Substitutions in a minibinder against RNA polymerase subunit sigma-24

The target was RNA polymerase subunit sigma-24 from Verrucomicrobiae: MFFFDTTRTFCQVDTEIPESEMVARAKRGDEDAFVRLAIIYRPKVWKTASRFARSRAELEDLTQELFIKIWKGLPSYRADAPFENWLMKVSVRGCYDFLRKNRNRREAEHLVDPQESREAEDRHPVRQRNQREAWETVQILLQRMEAKDRTVITLLDLEDKSVKETAELTGWSESNVKVRAHRARKKMREIFEELGLEK

Starting binder: DDDDDDDDDDDDDDEERRFAREMLPLLRKARDFVLNRLEAGGLDDDDEFILRQAAEQLDTLIAAYRKRADAADDD

Structure prediction before any mutation:
Amino acid sequence: MFFFDTTRTFCQVDTEIPESEMVARAKRGDEDAFVRLAIIYRPKVWKTASRFARSRAELEDLTQELFIKIWKGLPSYRADAPFENWLMKVSVRGCYDFLRKNRNRREAEHLVDPQESREAEDRHPVRQRNQREAWETVQILLQRMEAKDRTVITLLDLEDKSVKETAELTGWSESNVKVRAHRARKKMREIFEELGLEK
Amino acid sequence: DDDDDDDDDDDDDDEERRFAREMLPLLRKARDFVLNRLEAGGLDDDDEFILRQAAEQLDTLIAAYRKRADAADDD
């Protein structure tokens, strides 16, 4: 399994090579062409993955896994759709698969481990307690949603995709996208009501 | 499986408008809390990562829901 190092921020590309040419080279196995594509698209892939990952380490691992999936899938890319759309489809499906595989870790996060936080409380007990509770509540919101609910909220509400685009990206029917969106939004409201002022 | 009824689209749009209007103050309050905690500093790397991601997602949700709350009033 190979890994593309996309952390270099100063790759001097003096000549503008058209994206279609970089894609064509990458489809033929040109790893340098793919690294150039990965640098261009890493911010978008990273942003999408960050909506599913629960830590910096997970985000780095997921982002790398997504680019490996993109690389392996490139021979099947047909240029009948924009490359970015295909790349984001692979990314969304990879993120969804990531959530399904990590269902056990999602359950473990409902069993929050406060032991490190307890020792930190003694330094600044009032501020640290208030900050920790709010932080845990926001984290619980982002991570209590099931994979299907996170996926549909991410695509419709965070990425501003249409129902049709979301159906294409997930493989669900448009009807199912609408039903899941309705349920996911109701769950999100319930969680935010728990975060509300009073109770 | 159960398909959406065609008439549900109008009811869902009205519900989404009300939902957005009810959610916006909660989203803004949560964002303000997250931003204030980030500005105070003293977070370890994982806590800072989580709060920065939460702030970005809250900003995005607020923008999306503000658009929905406003677009519904045009009719």

All structures and outcomes here were computed predictions, untested by experiment.

1. In the variant with Leu27Tyr, Gln53Leu and Gln57Met, the binder's predicted hold on the target was stronger. On the binder's first helix, Tyr27 kept the contact with target Phe192 and also reached target Met188. On the second, Leu53 packed against target Ser50 where glutamine had hydrogen-bonded, and Met57 stayed on target Leu158 but left target Arg51. A more hydrophobic face probably helped, though no single substitution could be credited. All three were kept.

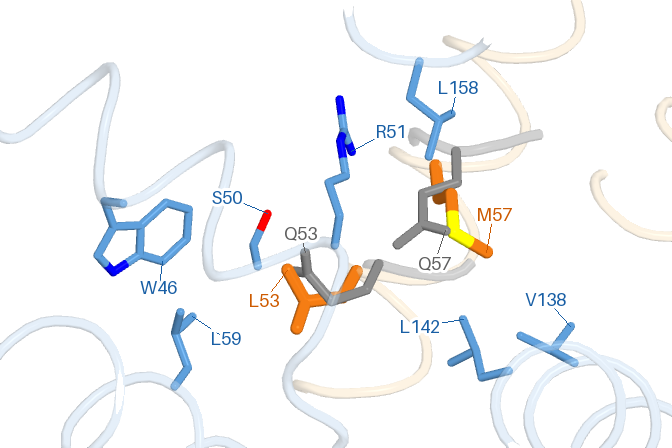
Gln57Met and Gln53Leu, with old side chains in gray, new ones in orange, and target residues including Ser50, Arg51 and Leu158 in blue. Each close-up shows one of several predicted models, with close polar atoms joined by dashes; the description keeps to bonds found in a majority of the models.

2. Leu61Tyr was modeled next, and it appeared to impair binding severely. Binder Leu61 had rested against target Leu158, and with tyrosine there the binder could not be placed reliably. The larger, polar-tipped ring probably did not fit that hydrophobic spot. Leucine stayed.

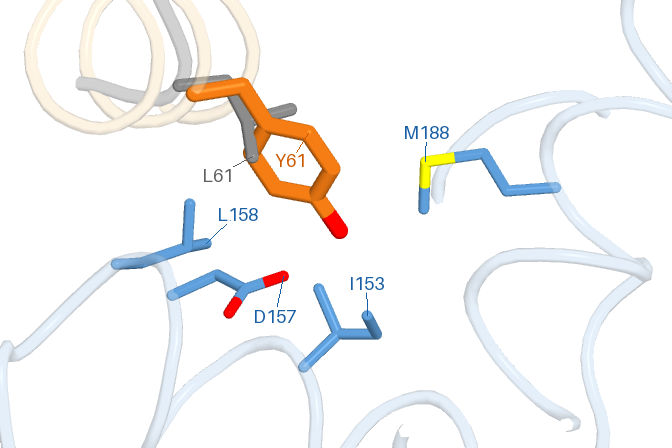
Leu61Tyr among target Ile153, Asp157, Leu158 and Met188.

3. Against the best design so far, Asp45Glu, Thr60Phe and Ala64Arg were predicted to make a far poorer binder. In the second helix, Thr60 had packed against target Leu158, while Asp45 and Ala64 had only grazed target Arg56 and Asp157, respectively. The variant had no dependable binding position, perhaps because two bulky side chains a turn apart crowded the interface, and it was dropped.

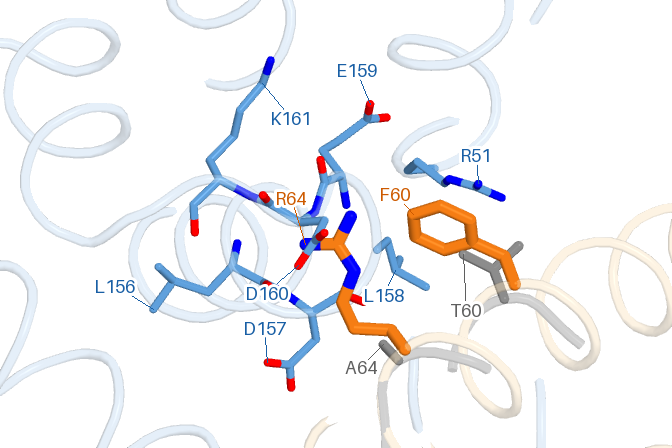
Thr60Phe and Ala64Arg, overlaid on the earlier pose, near target Arg51, Asp157 and Leu158.

4. The binder was modified through Asp9Glu, Glu16Met and Glu56Val, and its predicted affinity fell sharply. The original residues had formed salt bridges with target Lys178, Arg185 and Arg51, respectively, and no convincing complex emerged after the change. Since Asp9Glu preserved its charge, the other two were the likelier causes. None was kept.

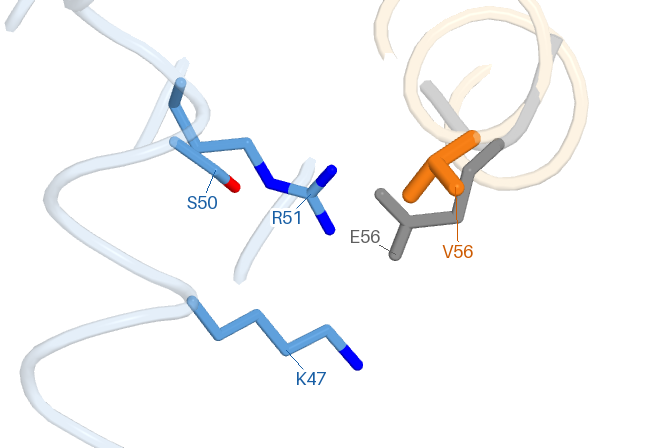
Glu56Val, overlaid on the earlier pose, beside target Lys47, Ser50 and Arg51.

5. When Thr60Leu went into the binder, predicted affinity rose. Both side chains touched target Leu158, but leucine presumably offered it a better hydrophobic partner. The binder's first helix also gained contacts with target Glu193, Leu195 and Thr137. This became the best design so far.

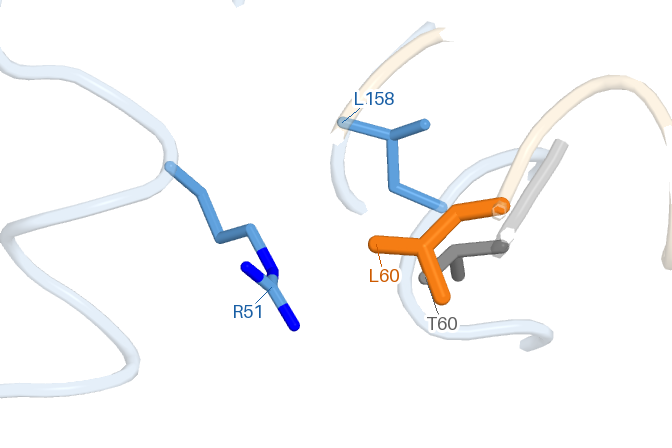
Thr60Leu beside target Arg51 and Leu158.

6. Taken on its own, Ile50Gln appeared to disfavor binding in the model. This second-helix isoleucine had packed against target Val138 and Leu142. Glutamine instead hydrogen-bonded to the backbone of target Arg54 and leaned on target Trp135, and the newly gained first-helix contacts vanished. The hydrogen bond apparently did not repay the lost packing, so the variant was set aside.

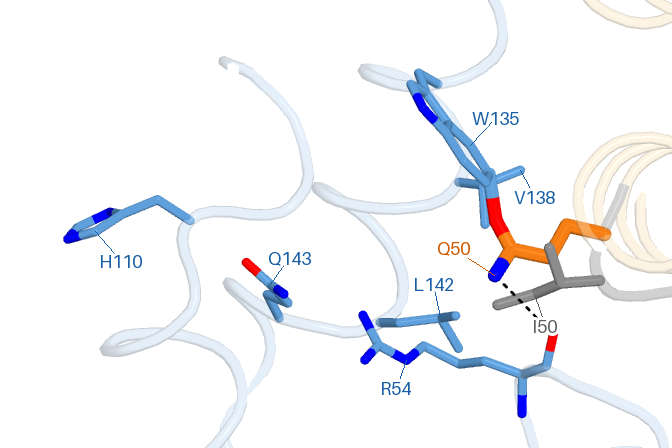
Ile50Gln with target Arg54, Trp135, Val138 and Leu142.

7. In the Phe19Leu and Ile50Leu variant, the binder's computed grip was stronger. Binder Leu19 kept the contacts with target Arg185 and Arg189 and added Lys186, all residues whose long carbon chains can accept hydrophobic packing. Binder Leu50 reached target Trp135 while holding Val138 and Leu142, and binder Glu15 and Glu16 picked up target His182. Either substitution could have been responsible, and both were carried forward.

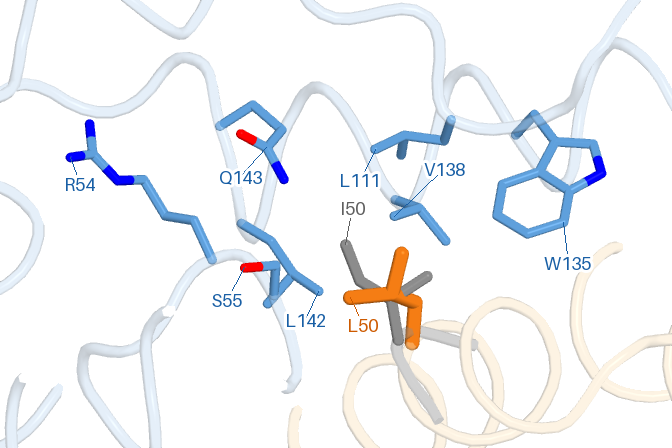
Ile50Leu with target Trp135, Val138 and Leu142.

8. Modeled here were Lys29Asn, Asp45Ser, Asp47Phe and Glu56Ile, which appeared to impair binding greatly. Binder Lys29 and Asp45 had hardly met the target, whereas Asp47 had lain against target Trp135 and Glu56 had paired with target Arg51. The binder no longer docked with any certainty, possibly for want of that salt bridge. The set was discarded.

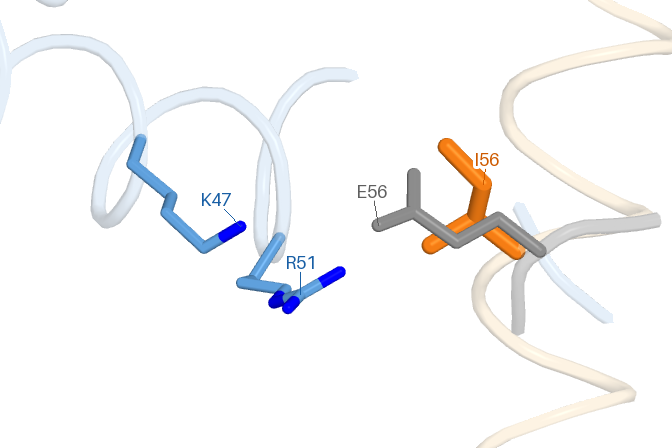
Glu56Ile, overlaid on the earlier pose, near target Lys47 and Arg51.

9. Compared with the best design so far, Glu22Gln and Glu56Ala were predicted to leave a much poorer binder. They removed salt bridges to target Arg189 and Arg51, respectively, and no reliable complex remained. A third collapse involving binder Glu56 suggested that its charge mattered, although it was never changed alone. Both glutamates stayed.

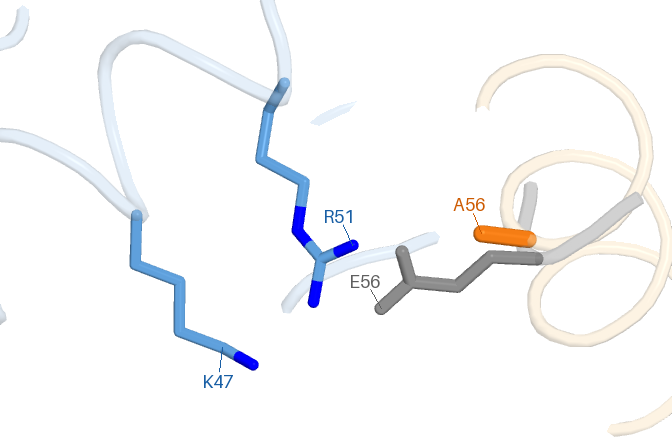
Glu56Ala, overlaid on the earlier pose, near target Lys47 and Arg51.

10. Through Asp12Leu, Phe33Leu, Ala40Ile and Leu50Gln, the binder's predicted affinity rose. In the first helix, Leu12 and Ile40 reached target His182 and Arg127 from positions that had lacked stable contacts, while Leu33 kept target Asn130 and Ala134 but lost Glu133. Binder Gln50 again hydrogen-bonded to the backbone of target Arg54, this time retaining the packing against target Val138 and Leu142. That may explain the contrast with variant 6, or the other substitutions may have covered its cost. All four were kept.

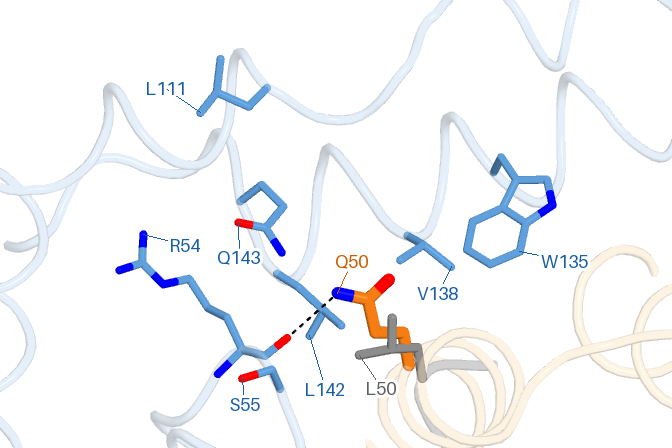
Leu50Gln with target Arg54, Val138 and Leu142.

11. When Ala30Gly was put into the binder, computed affinity fell. Alanine's methyl group had sat against target Thr137, and glycine made no lasting contact. Glycine's flexibility may also have loosened the first helix. Alanine was retained.

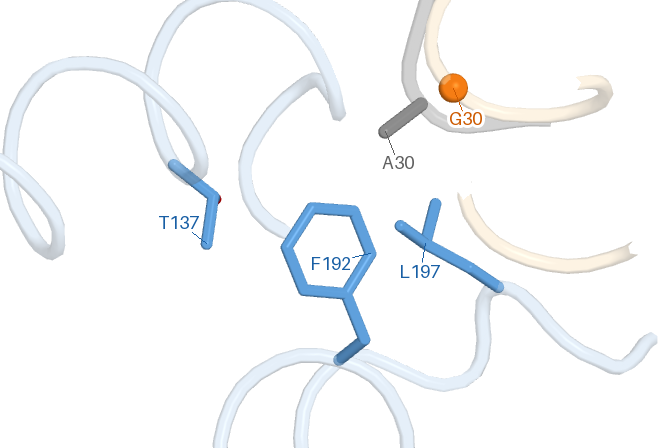
Ala30Gly near target Thr137, Phe192 and Leu197.

12. Taken together, Glu15Ala, Glu16Arg and Leu60Thr were predicted to disfavor binding strongly. Both glutamates had hydrogen-bonded to target His182, and Glu16 had also formed a salt bridge with target Arg185. Binder Ala15 lost touch with the target, and Arg16 merely brushed target Val163, plausibly repelled by the basic patch. Binder Thr60 still met target Leu158 but reversed an earlier gain. The variant was rejected.

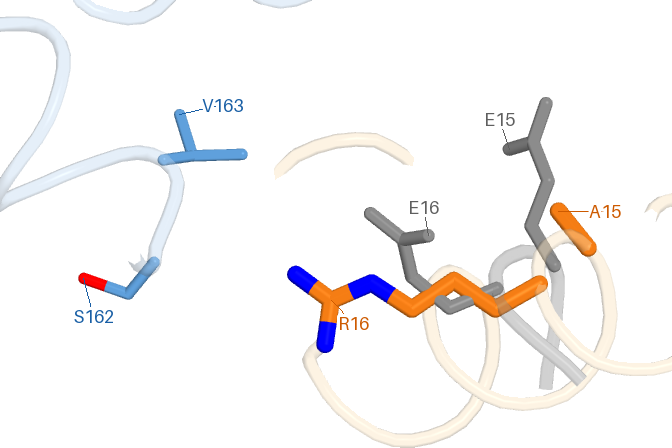
Glu16Arg and Glu15Ala, with the old binder overlaid on the new pose, near target Ser162 and Val163.

13. In the Tyr65Thr variant, the predicted hold on the target was about the same. Late in the second helix, tyrosine had by now only skimmed target Asp157 and Arg185, so threonine's lack of contact probably cost little. With nothing gained, tyrosine stayed.

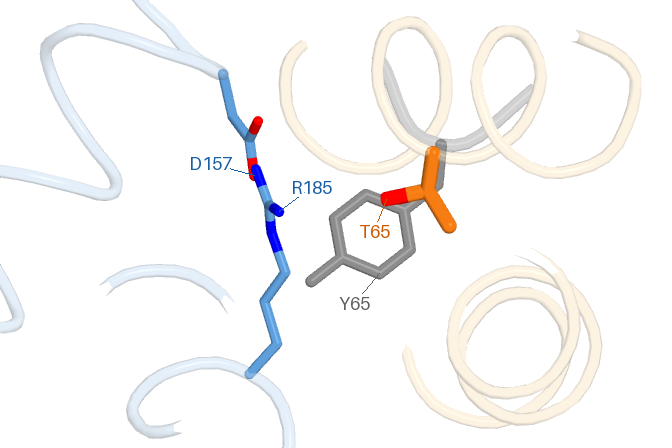
Tyr65Thr beside target Asp157 and Arg185.

14. The substitution modeled here was Asp47Ile, and it appeared to leave binding essentially unaffected. Either side chain lay against target Trp135, suggesting that this contact did not depend on charge. Binder Gln50 gained a contact with that ring while binder Leu51 lost one. Aspartate stayed.

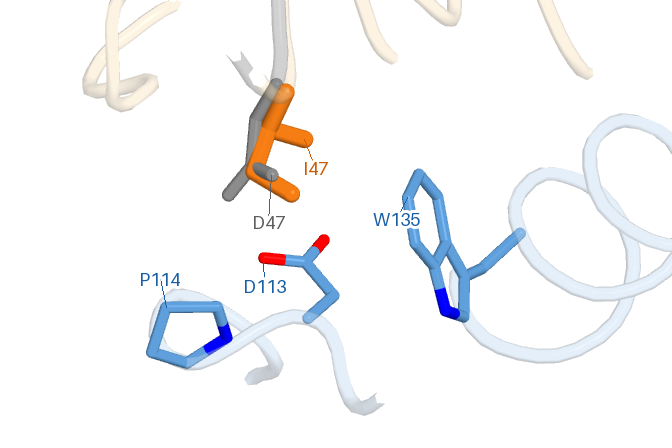
Asp47Ile near target Asp113, Pro114 and Trp135.

15. Against the best design so far, Tyr27Phe, Ala30Gly, Asp47Ile and Arg68Met were predicted to give a far weaker binder. Binder Phe27 packed against target Met188 and Phe192, and Ile47 against target Trp135. However, Gly30 lost target Thr137, and Met68 gave up the salt bridge to target Asp157. Glycine had already hurt on its own, and the missing charge pair may have added to the damage. None was adopted.

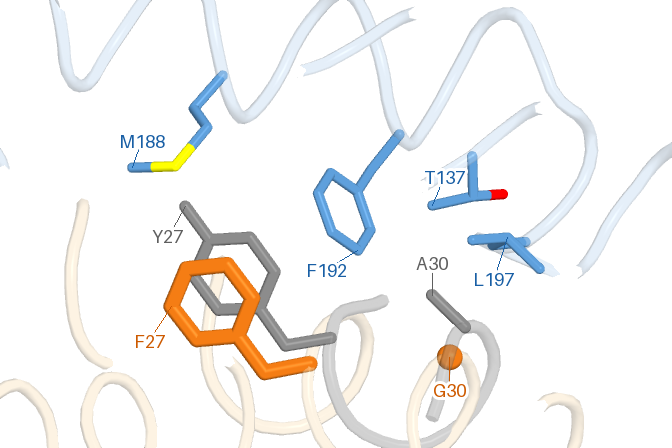
Tyr27Phe and Ala30Gly with target Thr137, Met188 and Phe192.

16. The binder was altered through Phe49Lys, Gln50His and Leu53Phe, and its expected affinity dropped steeply. Binder Phe49 had nestled against target Ser55, Arg56 and Leu59, whereas lysine found no stable partner. Binder His50 lost the backbone hydrogen bond to target Arg54 and the packing on target Val138 and Leu142, and Phe53 made only glancing contacts. This stretch of the second helix seemed to need a close fit, and it was left as before.

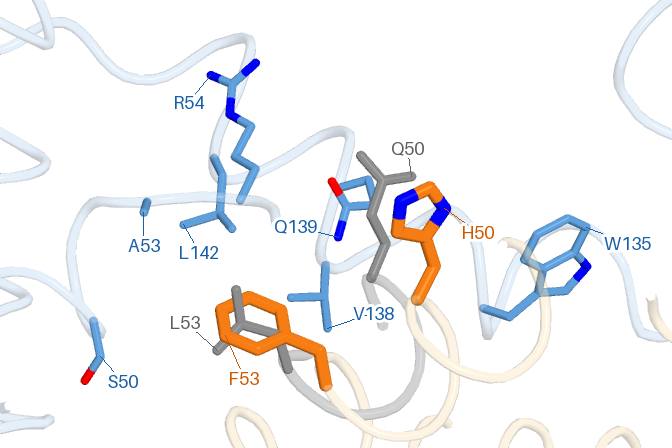
Gln50His and Leu53Phe among target Ser50, Arg54, Val138 and Leu142.

17. When Glu16Thr, Tyr27Phe and Leu58Ile were introduced, predicted affinity fell a long way. Binder Thr16 kept neither the hydrogen bond to target His182 nor the salt bridge to target Arg185, and Ile58 lost leucine's contact with target Leu141. The binder shifted on the target. Since its Phe27 still packed against target Phe192 and added Met188, the other two substitutions looked more suspect. All were dropped.

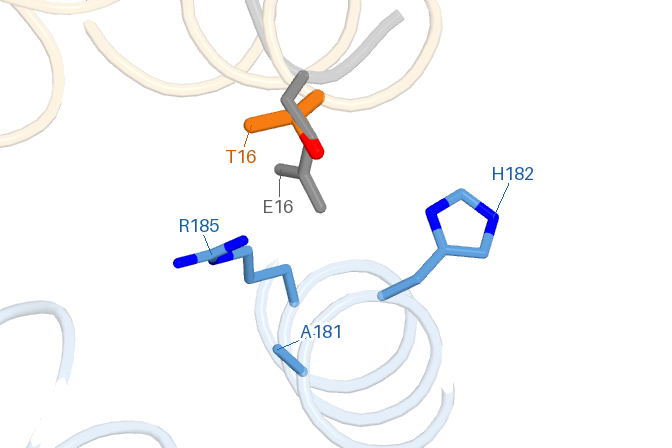
Glu16Thr beside target Ala181, His182 and Arg185.

18. As a group, Glu16Tyr, Leu33Tyr, Leu60Gln and Tyr65Asp appeared to disfavor modeled binding heavily. Binder Tyr16 touched target His182 and hydrogen-bonded to the backbone of target Lys178, but lost the salt bridge. Binder Tyr33 traded target Asn130 for Trp135, Gln60 put a polar group by target Leu158, and Asp65 brought a like charge near target Asp157. Several of these could have contributed, and none was kept.

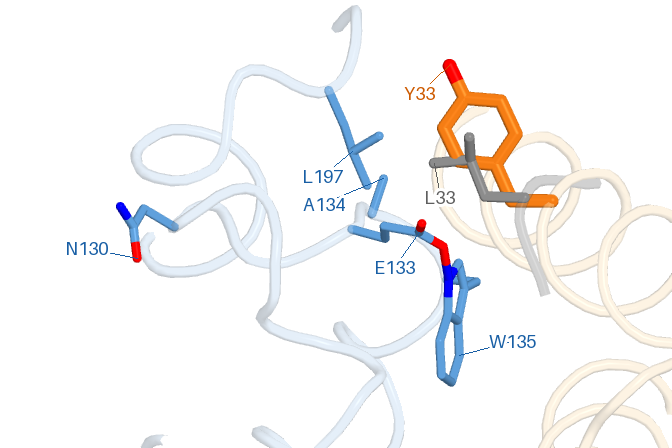
Leu33Tyr near target Asn130, Ala134 and Trp135.

The best design overall was variant 10, which included the substitutions from variants 1, 5 and 7, with position 50 ending as glutamine. It was predicted to bind far better than the starting binder.

Final sequence: DDDDDDDDDDDLDDEERRLAREMLPLYRKARDLVLNRLEIGGLDDDDEFQLRLAAEMLDLLIAAYRKRADAADDD

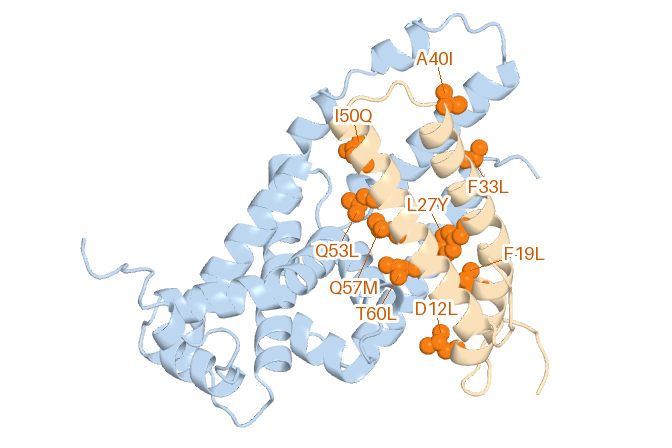
The whole final complex, with the target in pale blue, the binder in pale orange and side chains that differ from the start as orange spheres.

The predictions favored a hydrophobic binding face supported by charge pairs. On the binder's second helix, that meant methionine at 57 and leucines at 53, 58, 60 and 61 against target Leu141, Leu142 and Leu158, with the clearest evidence at 60 and 61. Binder Phe49 covered target Ser55, Arg56 and Leu59, and position 50 did best when it kept its packing on target Val138 and Leu142. On the first helix, the favored design set Leu12 against target His182, Leu19 against target Arg185 and Arg189, Tyr27 against target Phe192, and Ala30 against target Thr137.

The favored charge pairs joined binder Glu16, Glu22, Glu56 and Arg68 to target Arg185, Arg189, Arg51 and Asp157, respectively. Every variant that replaced one of these fared far worse, though always alongside other substitutions. The predictions therefore argued against breaking those pairs, and more directly against tyrosine at binder position 61 and glycine at 30. Isoleucine at 47 and threonine at 65 were tolerated but brought no predicted gain.